# Designing an antibody against a HicA family toxin

The target is a bacterial addiction module toxin of the HicA family.

Target sequence: MIHHLKNTPVRKLIRALEQDGFQYRKRKGSQRVYRHPDGRRVVIHYYHAKDTLPPGTLKSFLDGTKWNIDDLKRLRLRRTS

Starting antibody Fv, with heavy (HC) and light (LC) chains each numbered sequentially: VH: EVQLVESGGGLVQPGGSLRLSCAASGFTLSSYAMSWVRQAPGKGLEWVSLILRSSGNIYYADSVKGRFTISRDNSKNTLYLQMNSLRAEDTAVYYCARLAGLVGGKIEYVWGQGTLVTVSS VL: DIQMTQSPSSLSASVGDRVTITCQASQDIDGILNWYQQKPGKAPKLLIYDADYLATGVPSRFSGSGSGTDFTFTISSLQPEDIATYYCQQVGPDRWTFGQGTKVEIK

Modelled complex:
């Protein structure tokens, strides 16, 4: 999963969070907290929408989303065939 | 109108089995996280099981783990709870609930009316 | 597992009184803390989402606050229609936990 997203701009990751029903909750500097009503929580760190996430940060992001490969296709983070 | 309707409750002997159904209307059930919650007569709410939208994310309370199975059938827009090896302490009203999470949607949890399960010899 | 402890288990107050209910988690909550109202024979109704957000259509006399392990639910001016049992709920990514409930009555 990580390999599919390592060059993805943060703006696309945030769009995908919002499309999946995550809601922006608070900001602390460059950190943003997104929560989903089902209890999922994601912290995302960036300064510019075009930034990408380092591999360790991207893994933490994906762990928080509980997305599988079908979710990436549904959320337009990976092309459907 | 968004609606959840539980069915399949009834009287069953200890050690028996029941399958509860939760029929959804007004929305696509597979697009949401769903949960079962029970309430014993005169008692508080107790969480039973959770199924997230993303496949492979199914969870159970310790008190039912190994005996209960949550599932959904997308073709019937229906959530199920298969209950095996039933015990007297499983006696409760069982509710299904839909969690909010749509893009652009507002925060809204939807609950059914409940179905009574009585486990008694 | 996270345990949620509500206090008090019951209370009786007059119309117009400020009512406060607390919910204490056994460990720091990494999930969402909700508050529900339940009237006899009815399904629970969400009042407060994620500690302090008022749910759609819920009167402004209801509020919530708190973080970490200590959460508070308040009715600023108790009304006759607020007779119910109130529950806190922790919503994590892999489990839910409810408090024991608080029965609120008008004296």
């Amino acid at each position: 999963m990580i390999h599919h997203l390592k060059n993805t701009p943060v703006r696309k990751l945030i769009r995908a969070l919002e499309q999946d029903g995550f809601q922006y909750r608070k900001r602390k500097g460059s950190q943003r907290v997104y929560r989903h009503p089902d209890g999922r929580r994601v912290v995302i760190h960036y300064y510019h929408a075009k930034d990408t996430l380092p591999p360790g940060t991207l893994k933490s992001f994906l762990d928080g989303t509980k997305w599988n490969i079908d979710d990436l296709k549904r959320l337009r983070l990976r092309r459907t065939s | 109108e968004v609606q959840l309707v539980e069915s399949g409750g009834g009287l069953v002997q200890p050690g028996g089995s029941l399958r509860l159904s939760c029929a959804a209307s007004g929305f696509t059930l597979s697009s949401y996280a769903m949960s079962w919650v029970r309430q014993a007569p005169g008692k508080g709410l107790e969480w039973v099981s959770l199924i997230l939208r993303s496949s492979g994310n199914i969870y159970y309370a310790d008190s039912v783990k190994g005996r209960f199975t949550i599932s959904r059938d997308n073709s019937k827009n229906t959530l199920y709870l298969q209950m095996n090896s039933l015990r007297a302490e499983d006696t409760a009203v069982y509710y299904c609930a839909r969690l909010a999470g749509l893009v652009g949607g507002k925060i809204e949890y939807v609950w059914g009316q409940g179905t009574l399960v009585t486990v008694s010899s | 597992d996270i345990q949620m402890t509500q206090s008090p288990s019951s209370l009786s107050a007059s119309v117009g009184d400020r009512v406060t209910i607390t919910c204490q988690a056994s460990q720091d909550i990494d999930g969402i803390l909700n508050w529900y109202q339940q009237k006899p024979g009815k399904a629970p109704k969400l009042l407060i989402y994620d500690a302090d957000y008022l749910a759609t259509g819920v009167p402004s006399r209801f509020s919530g606050s708190g973080s970490g392990t200590d959460f508070t639910f308040t009715i600023s001016s108790l009304q006759p229609e607020d007779i119910a049992t109130y529950y806190c709920q922790q919503v994590g990514p892999d489990r839910w936990t409810f408090g024991q409930g608080t029965k609120v009555e008008i004296k």

Every structure and binding outcome here is a computer prediction, not a measurement.

## The light chain loops and HC CDR2

What does HC Ile107Val + LC Ile32Phe + LC Leu33Val do to the starting design? HC Ile107 rests on the target's Gln23, LC Ile32 lies against its Arg35 and Pro37, and LC Leu33 has no lasting contact. The candidate is predicted to bind more tightly and becomes the parent, the base for further changes. HC Val107 now meets Pro37, and LC Phe32 packs against Arg35 and Arg41. An aromatic face suits flat arginine groups, though the changes share the credit.

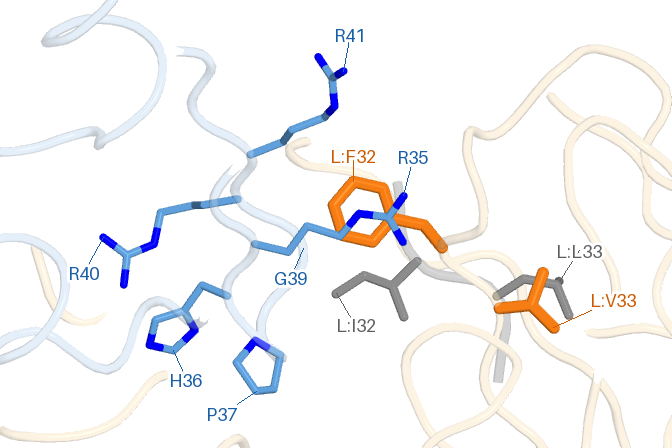
LC Ile32Phe + LC Leu33Val near the target's Arg35, Pro37 and Arg41, with old side chains gray, new ones orange and target residues blue. Throughout, dashed lines are the polar contacts of just the one model drawn; the text follows the consensus of the predictions, so the two can differ.

How does HC Leu50Arg + HC Ser55Gly + HC Tyr59Trp fare? HC Leu50 and Tyr59 graze the target's Asp38 and Lys66, respectively, while HC Ser55 hydrogen-bonds to Asn68. Predicted binding is weaker, so the parent stays. HC Arg50 bonds to the Asp38 backbone and HC Trp59 leans on Lys66, but the Asn68 bond disappears, as does HC Ser54's bond to Asp71. Those losses may outweigh the gains.

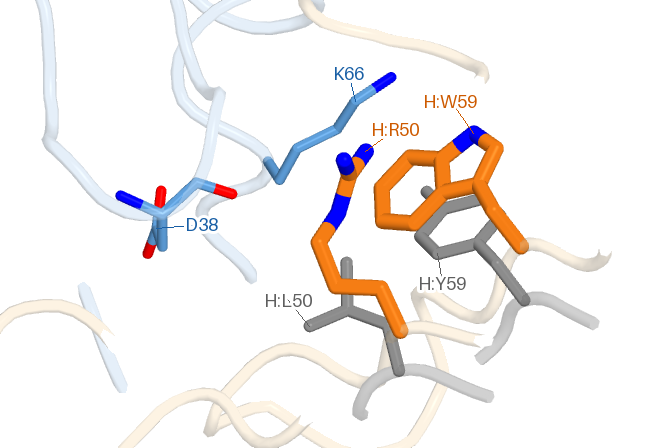
HC Leu50Arg + HC Tyr59Trp beside the target's Asp38 and Lys66.

What about HC Val103Glu + HC Lys106Ile + LC Tyr53Asn + LC Arg95Gln? Of these, only LC Tyr53 steadily touches the target, at Arg25. The set is predicted to impair binding and is dropped. None of the new residues holds a contact. Uncovering Arg25 could be the cost, although indirect effects on HC CDR3 are also possible.

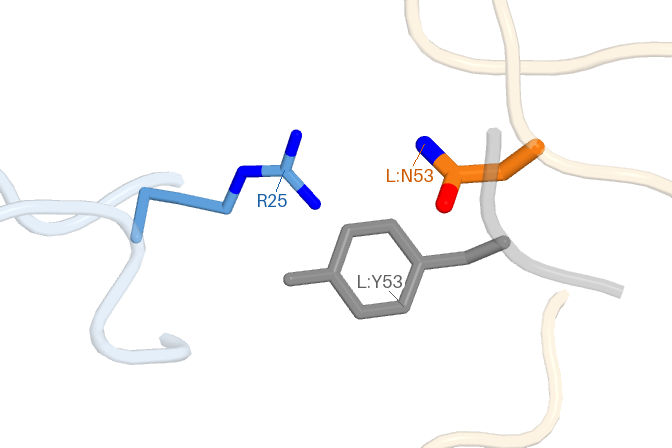
LC Tyr53Asn next to the target's Arg25.

Does HC Asn57Tyr + HC Ala100Gly + LC Gly31Thr make a difference? HC Asn57 packs on the target's Lys66 and bonds to its backbone, HC Ala100 touches Pro37, and LC Gly31 bonds through its backbone to Arg35. The changes are predicted to be harmless but no help, and the parent stands. LC Thr31 reaches Arg25 and bonds to Arg35, while LC Asp30 loses its salt bridge to Arg41. HC Tyr57 keeps only the packing, and HC Gly100 skims Pro37. The trades seem to cancel.

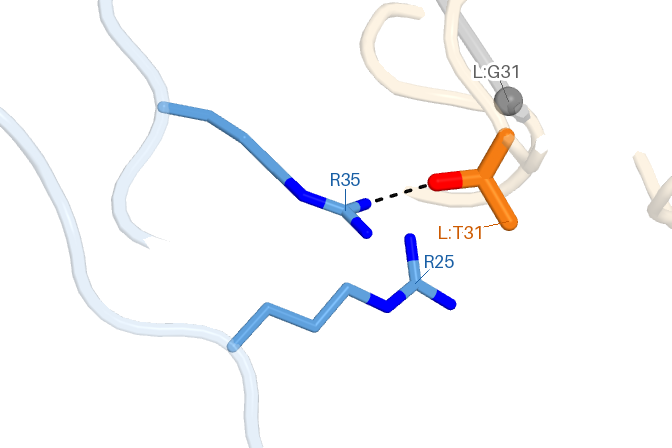
LC Gly31Thr with the target's Arg25 and Arg35.

## Around the target's Asp38, Asp71 and Arg74

What happens with HC Arg53Lys + HC Ser54Tyr + LC Phe32Tyr? HC Arg53 lies against the target's Arg74 despite their like charges, HC Ser54 bonds to Asp71 and the Lys66 backbone, and LC Phe32 covers Arg35 and Arg41. This candidate is predicted to bind far more weakly and is discarded. HC Lys53 pairs with Asp20 but sits near the positive Arg40, and LC Tyr32 adds a bond to Arg35. HC Tyr54 rests on Arg74 without the serine's bonds, suggesting that a ring is too large for that polar spot.

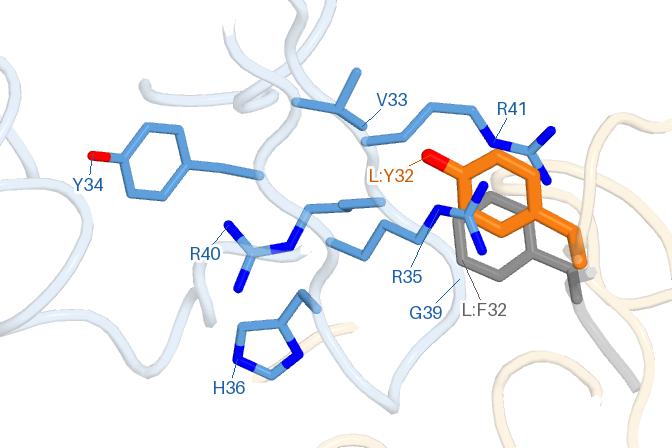
LC Phe32Tyr among the target's Arg35, His36 and Arg41.

Where does HC Leu50Phe + HC Ala100Glu + LC Phe32Leu + LC Pro93Leu lead? In that order, the old residues brush the target's Asp38, touch Pro37, cover Arg35 and Arg41, and rest on Gly39. Predicted binding drops sharply, leaving the parent in place. No reliable pose emerges, so contacts cannot explain it. One guess is that HC Glu100 brings a negative charge too close to Asp38.

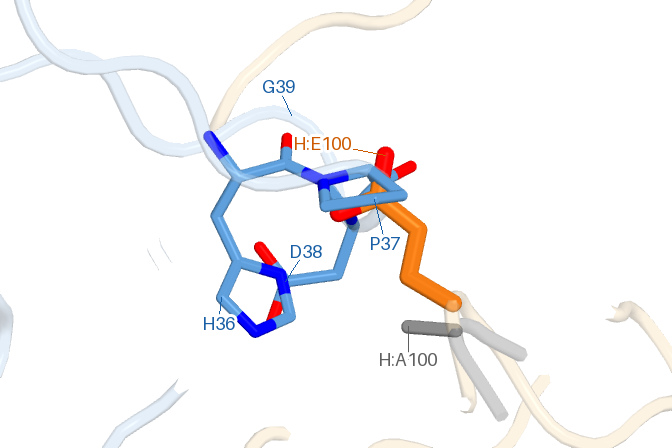
HC Ala100Glu, overlaid on the parent's pose, by the target's Pro37 and Asp38.

And HC Leu50Tyr + HC Arg53His + LC Asp30Ser? HC Leu50 is at the edge of the target's Asp38, HC Arg53 meets Arg74, and LC Asp30 forms salt bridges with Arg35 and Arg41. The combination is predicted to be very harmful and is not kept. All three replacements make only glancing contact, and HC Ser54 loses its bond to Lys66. Removing an acid from such a positive patch is plausibly costly, as is losing the Arg74 packing.

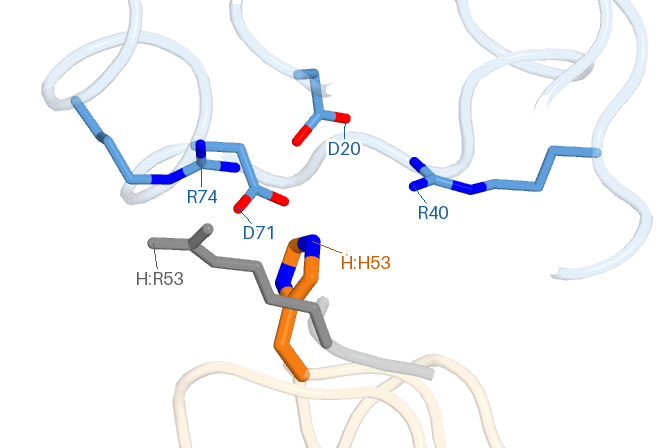
HC Arg53His amid the target's Asp20, Arg40, Asp71 and Arg74.

What comes of HC Arg53Tyr + HC Ser54Ala + HC Gly105Phe? HC Arg53 and Ser54 hold the target's Arg74, Asp71 and Lys66, while HC Gly105 just reaches Gln23. Much weaker binding is predicted, and the parent remains. The pose is too uncertain to interpret, though alanine is small like serine and lacks the hydroxyl needed to bond to Asp71.

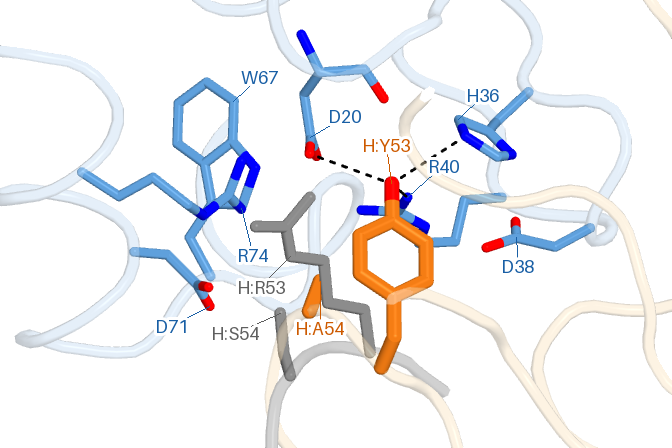
HC Arg53Tyr + HC Ser54Ala near the target's Arg40, Asp71 and Arg74.

How about HC Leu52Val + HC Ser54Ile + LC Asp50Pro + LC Tyr53Asn? HC Leu52 spans the target's Asp38, Arg40 and Lys66, HC Ser54 bonds to Lys66 and Asp71, and LC Asp50 and Tyr53 both engage Arg25. The changes are predicted to impair binding severely and are set aside. Again there is no dependable pose. Disturbing both chains' footholds at once may simply be too much.

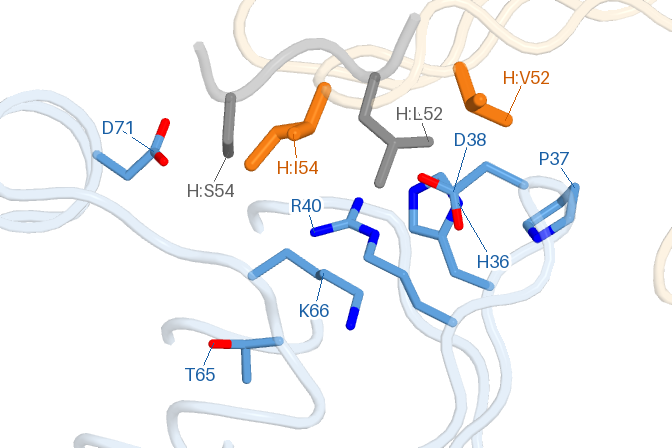
HC Ser54Ile + HC Leu52Val near the target's Asp38, Arg40, Lys66 and Asp71.

## LC CDR2 and the target's Pro37 loop

What is the effect of HC Leu99Val + LC Asp50Trp + LC Asp94Asn? In the parent, LC Asp50 forms a salt bridge with the target's Arg25, and the other two lack stable contacts. This trio is predicted to improve binding and gives the new parent. LC Trp50 spreads across Gln23, Arg35, His36 and Pro37, HC Val99 packs on Pro37 and Asp38, and LC Asn94 bonds to Lys66. LC Asp30 takes over the Arg25 bridge. Broader coverage of the loop, with that charge still paired, may explain the gain.

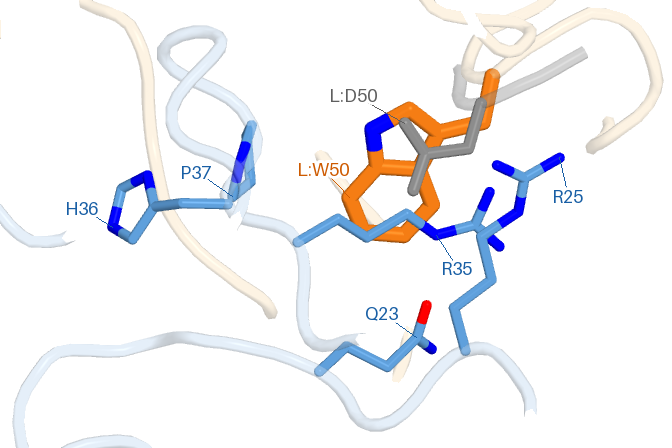
LC Asp50Trp with the target's Gln23, Arg25, Arg35, His36 and Pro37.

What follows from HC Gly101Val + LC Ile29Asp + LC Trp50Asp? HC Gly101 hardly reaches the target's Pro37, LC Ile29 has no regular partner, and LC Trp50 covers Gln23 and Arg35 through Pro37. Predicted binding is about level, so the parent is retained. HC Val101 packs on Pro37, LC Asp29 pairs with Arg35, and LC Asp50 returns to Arg25. These contacts may compensate for the missing tryptophan.

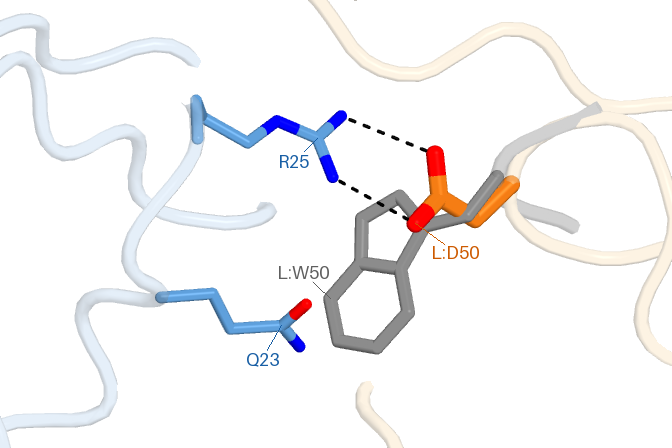
LC Trp50Asp by the target's Gln23 and Arg25, with the parent overlaid on the new pose.

## The tip of HC CDR2

How does HC Arg53Val + HC Ser54Gln + LC Gly92Gln compare? HC Arg53 leans on the target's Arg74, HC Ser54 bonds to Asp71, and LC Gly92 skirts Asp38 and Gly39. The candidate is predicted to bind much more weakly and goes no further. HC Val53 loses touch, and LC Gln92 only brushes Gly39. HC Gln54 bonds to Arg40 and packs against Lys66, Trp67 and Asp71, but HC Asn57 and Tyr59 lose their bonds to Lys66. The longer side chain may displace the loop.

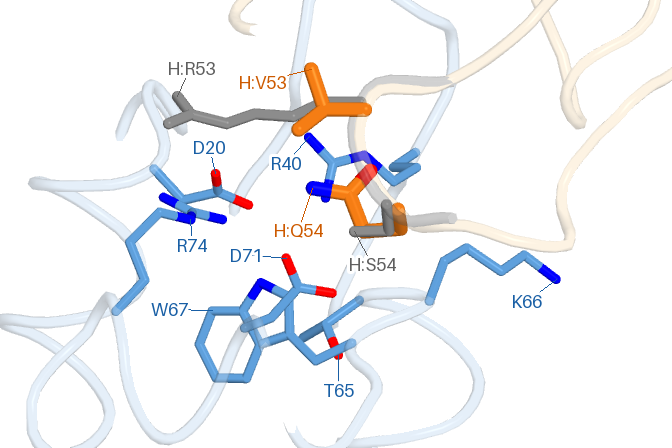
HC Ser54Gln + HC Arg53Val near the target's Arg40, Lys66, Trp67, Asp71 and Arg74.

What does HC Ser54Asp + HC Gly101Leu + LC Val91Ser bring? HC Ser54 bonds to the target's Asp71, HC Gly101 grazes Pro37, and LC Val91 packs on Asp38. It is predicted to be strongly harmful, and the parent carries on. HC Leu101 gains Gly21 and Pro37, while LC Ser91 loosens from Asp38. HC Asp54 bonds to Asn68 in place of HC Ser55, but crowds Asp71, where repulsion between the acids is a likely penalty.

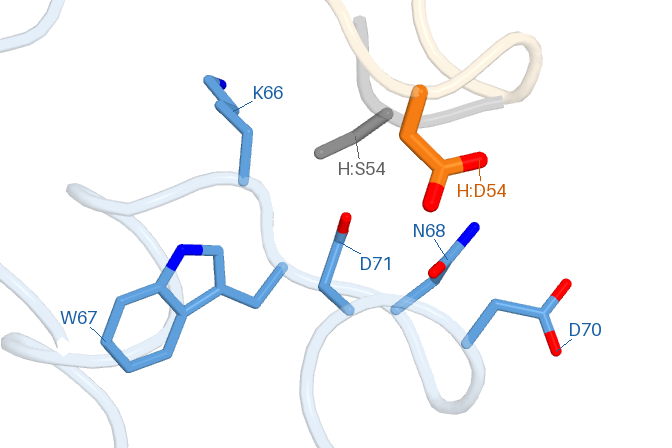
HC Ser54Asp beside the target's Asn68, Asp70 and Asp71.

And HC Arg53Val + HC Ser54Asp + HC Leu102Ser + LC Tyr53Trp? The old residues contact the target's Arg74, Asp71, Gln23 and Arg35, respectively. A large loss of binding is predicted, so nothing is adopted. HC Asp54 again bonds to Asn68 while facing Asp71, and the other replacements only skim their former partners. The recurring charge clash is a suspect, though it is not tested alone.

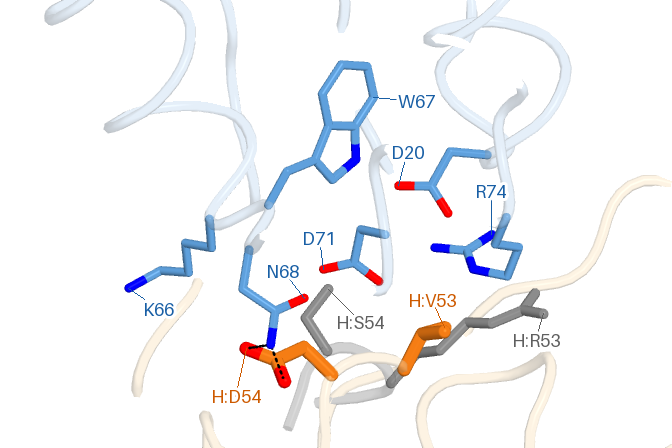
HC Ser54Asp + HC Arg53Val near the target's Asn68, Asp71 and Arg74.

What about HC Arg53Ser + HC Gly101Ile + LC Tyr53Leu? HC Arg53 packs on the target's Arg74, HC Gly101 borders Pro37, and LC Tyr53 bonds to Arg35. These changes are predicted to impair binding greatly and are rejected. Each new side chain makes only faint contact, and HC Ser55, Asn57 and Tyr59 lose contacts with Asn68 or Lys66. This happens with HC Ser54 intact, hinting that the arginine itself helps seat the loop.

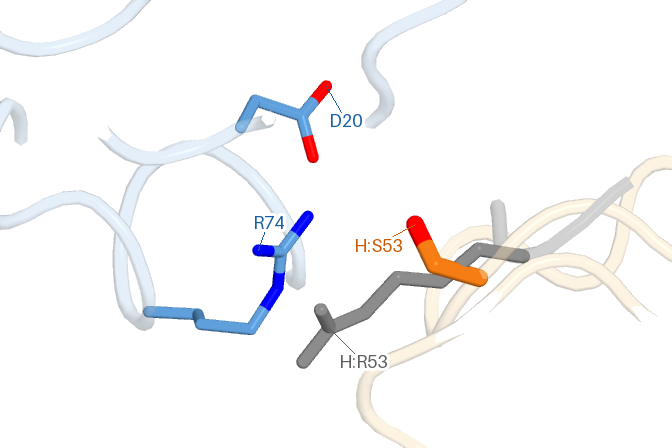
HC Arg53Ser with the target's Asp20 and Arg74.

## HC CDR3 and LC CDR1

What results from HC Val103Glu + LC Ile29Asp + LC Trp50Asp? Only LC Trp50 has firm contacts, with the target's Gln23 and Arg35 through Pro37. Predicted binding is essentially unchanged, and so is the parent. HC Glu103 and LC Asp29 find no steady partner, while LC Asp50 takes the Arg25 bridge from LC Asp30. LC position 50 apparently can work through either packing or charge.

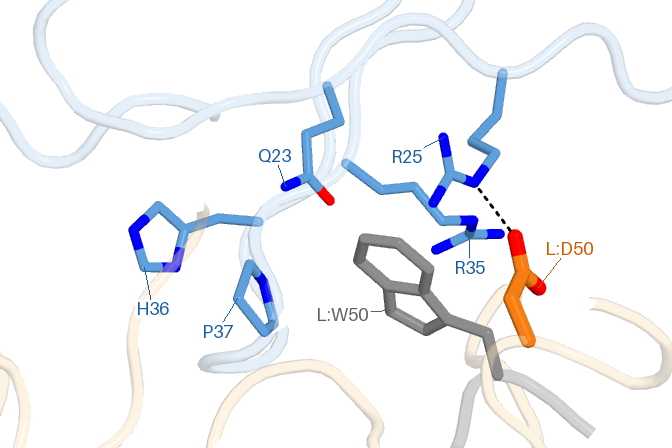
LC Trp50Asp beside the target's Gln23, Arg25, Arg35 and Pro37.

How does HC Gly101Val + LC Ile29Asp + LC Tyr53Asn + LC Arg95Gln turn out? HC Gly101 lightly touches the target's Pro37, LC Tyr53 bonds to Arg35, and the others have no persistent contact. Tighter binding is predicted, making this the parent. HC Val101 packs on Gly21 and Pro37, and LC Asp29 holds Arg35 by a salt bridge and a backbone bond. LC Asn53 and Gln95 stay clear. The first two changes earlier broke even alongside LC Trp50Asp, so keeping the tryptophan may matter, though the other two changes could also contribute.

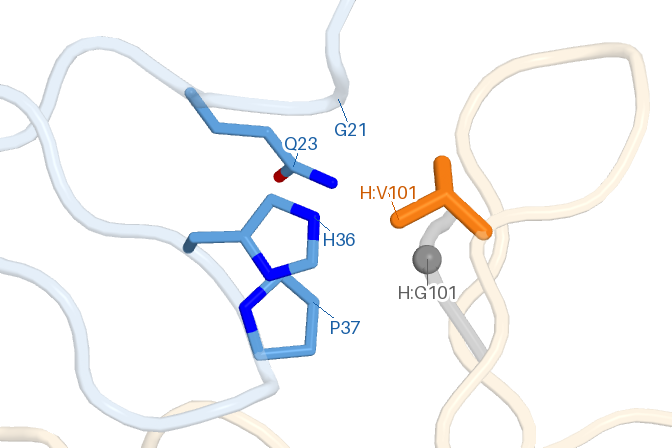
HC Gly101Val near the target's Gly21, Gln23 and Pro37.

What happens with HC Val107Gly + HC Tyr109Arg + LC Asp29Phe + LC Phe32Tyr? HC Val107, HC Tyr109 and LC Phe32 all pack on the target's Pro37, with HC Tyr109 also bonding to its backbone, while LC Asp29 pairs with Arg35. The candidate is predicted to bind more weakly, and the parent holds. LC Tyr32 gains a bond to the Pro37 backbone, but HC Gly107, Arg109 and Val101 largely let go of that proline. LC Phe29 keeps the backbone bond to Arg35 without the salt bridge. Thinner packing and the lost charge pair probably both count.

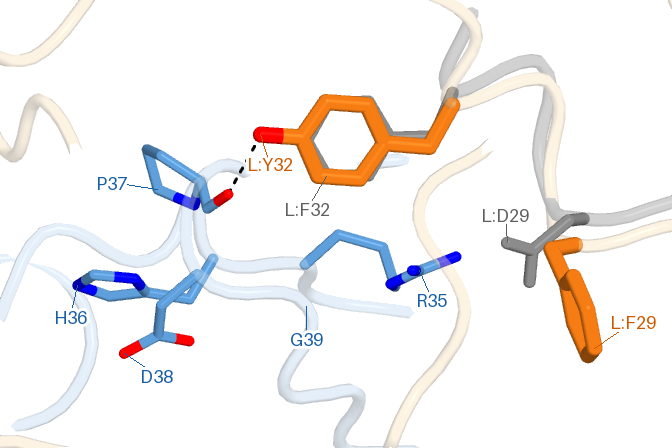
LC Phe32Tyr + LC Asp29Phe by the target's Arg35, His36 and Pro37.

## What this target wants

The best design carries HC Leu99Val + HC Gly101Val + HC Ile107Val and LC Ile29Asp + LC Ile32Phe + LC Leu33Val + LC Asp50Trp + LC Tyr53Asn + LC Asp94Asn + LC Arg95Gln. It is predicted to bind far more tightly than the start, with a confidently modelled interface.

Its sequence: VH: EVQLVESGGGLVQPGGSLRLSCAASGFTLSSYAMSWVRQAPGKGLEWVSLILRSSGNIYYADSVKGRFTISRDNSKNTLYLQMNSLRAEDTAVYYCARVAVLVGGKVEYVWGQGTLVTVSS VL: DIQMTQSPSSLSASVGDRVTITCQASQDDDGFVNWYQQKPGKAPKLLIYWADNLATGVPSRFSGSGSGTDFTFTISSLQPEDIATYYCQQVGPNQWTFGQGTKVEIK

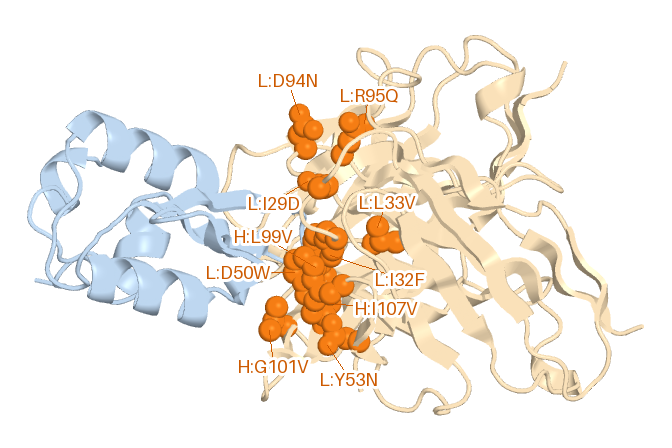
The whole final complex, with the target pale blue, the binder pale orange and side chains that differ from the start as orange spheres.

The predictions favor a nonpolar cradle for the target's Pro37, built from valines at HC 99, 101 and 107, HC Tyr109 and LC Phe32. For the positive patch of Arg25, Lys26, Arg35 and Arg41, they favor acids at LC 29 and 30, with aromatic faces at LC 32 and 50, although aspartate can also serve at LC 50.

In HC CDR2, they favor keeping Leu52 against the target's Asp38, Arg40 and Lys66, Arg53 against Arg74, and the small Ser54 hydroxyl bonded to Asp71. Every candidate altering HC 53 or 54 is predicted to bind far more weakly, though always with other changes present. The predictions argue against bulk or negative charge at HC 54, stripping the packing from Pro37, and removing the acids that face Arg35.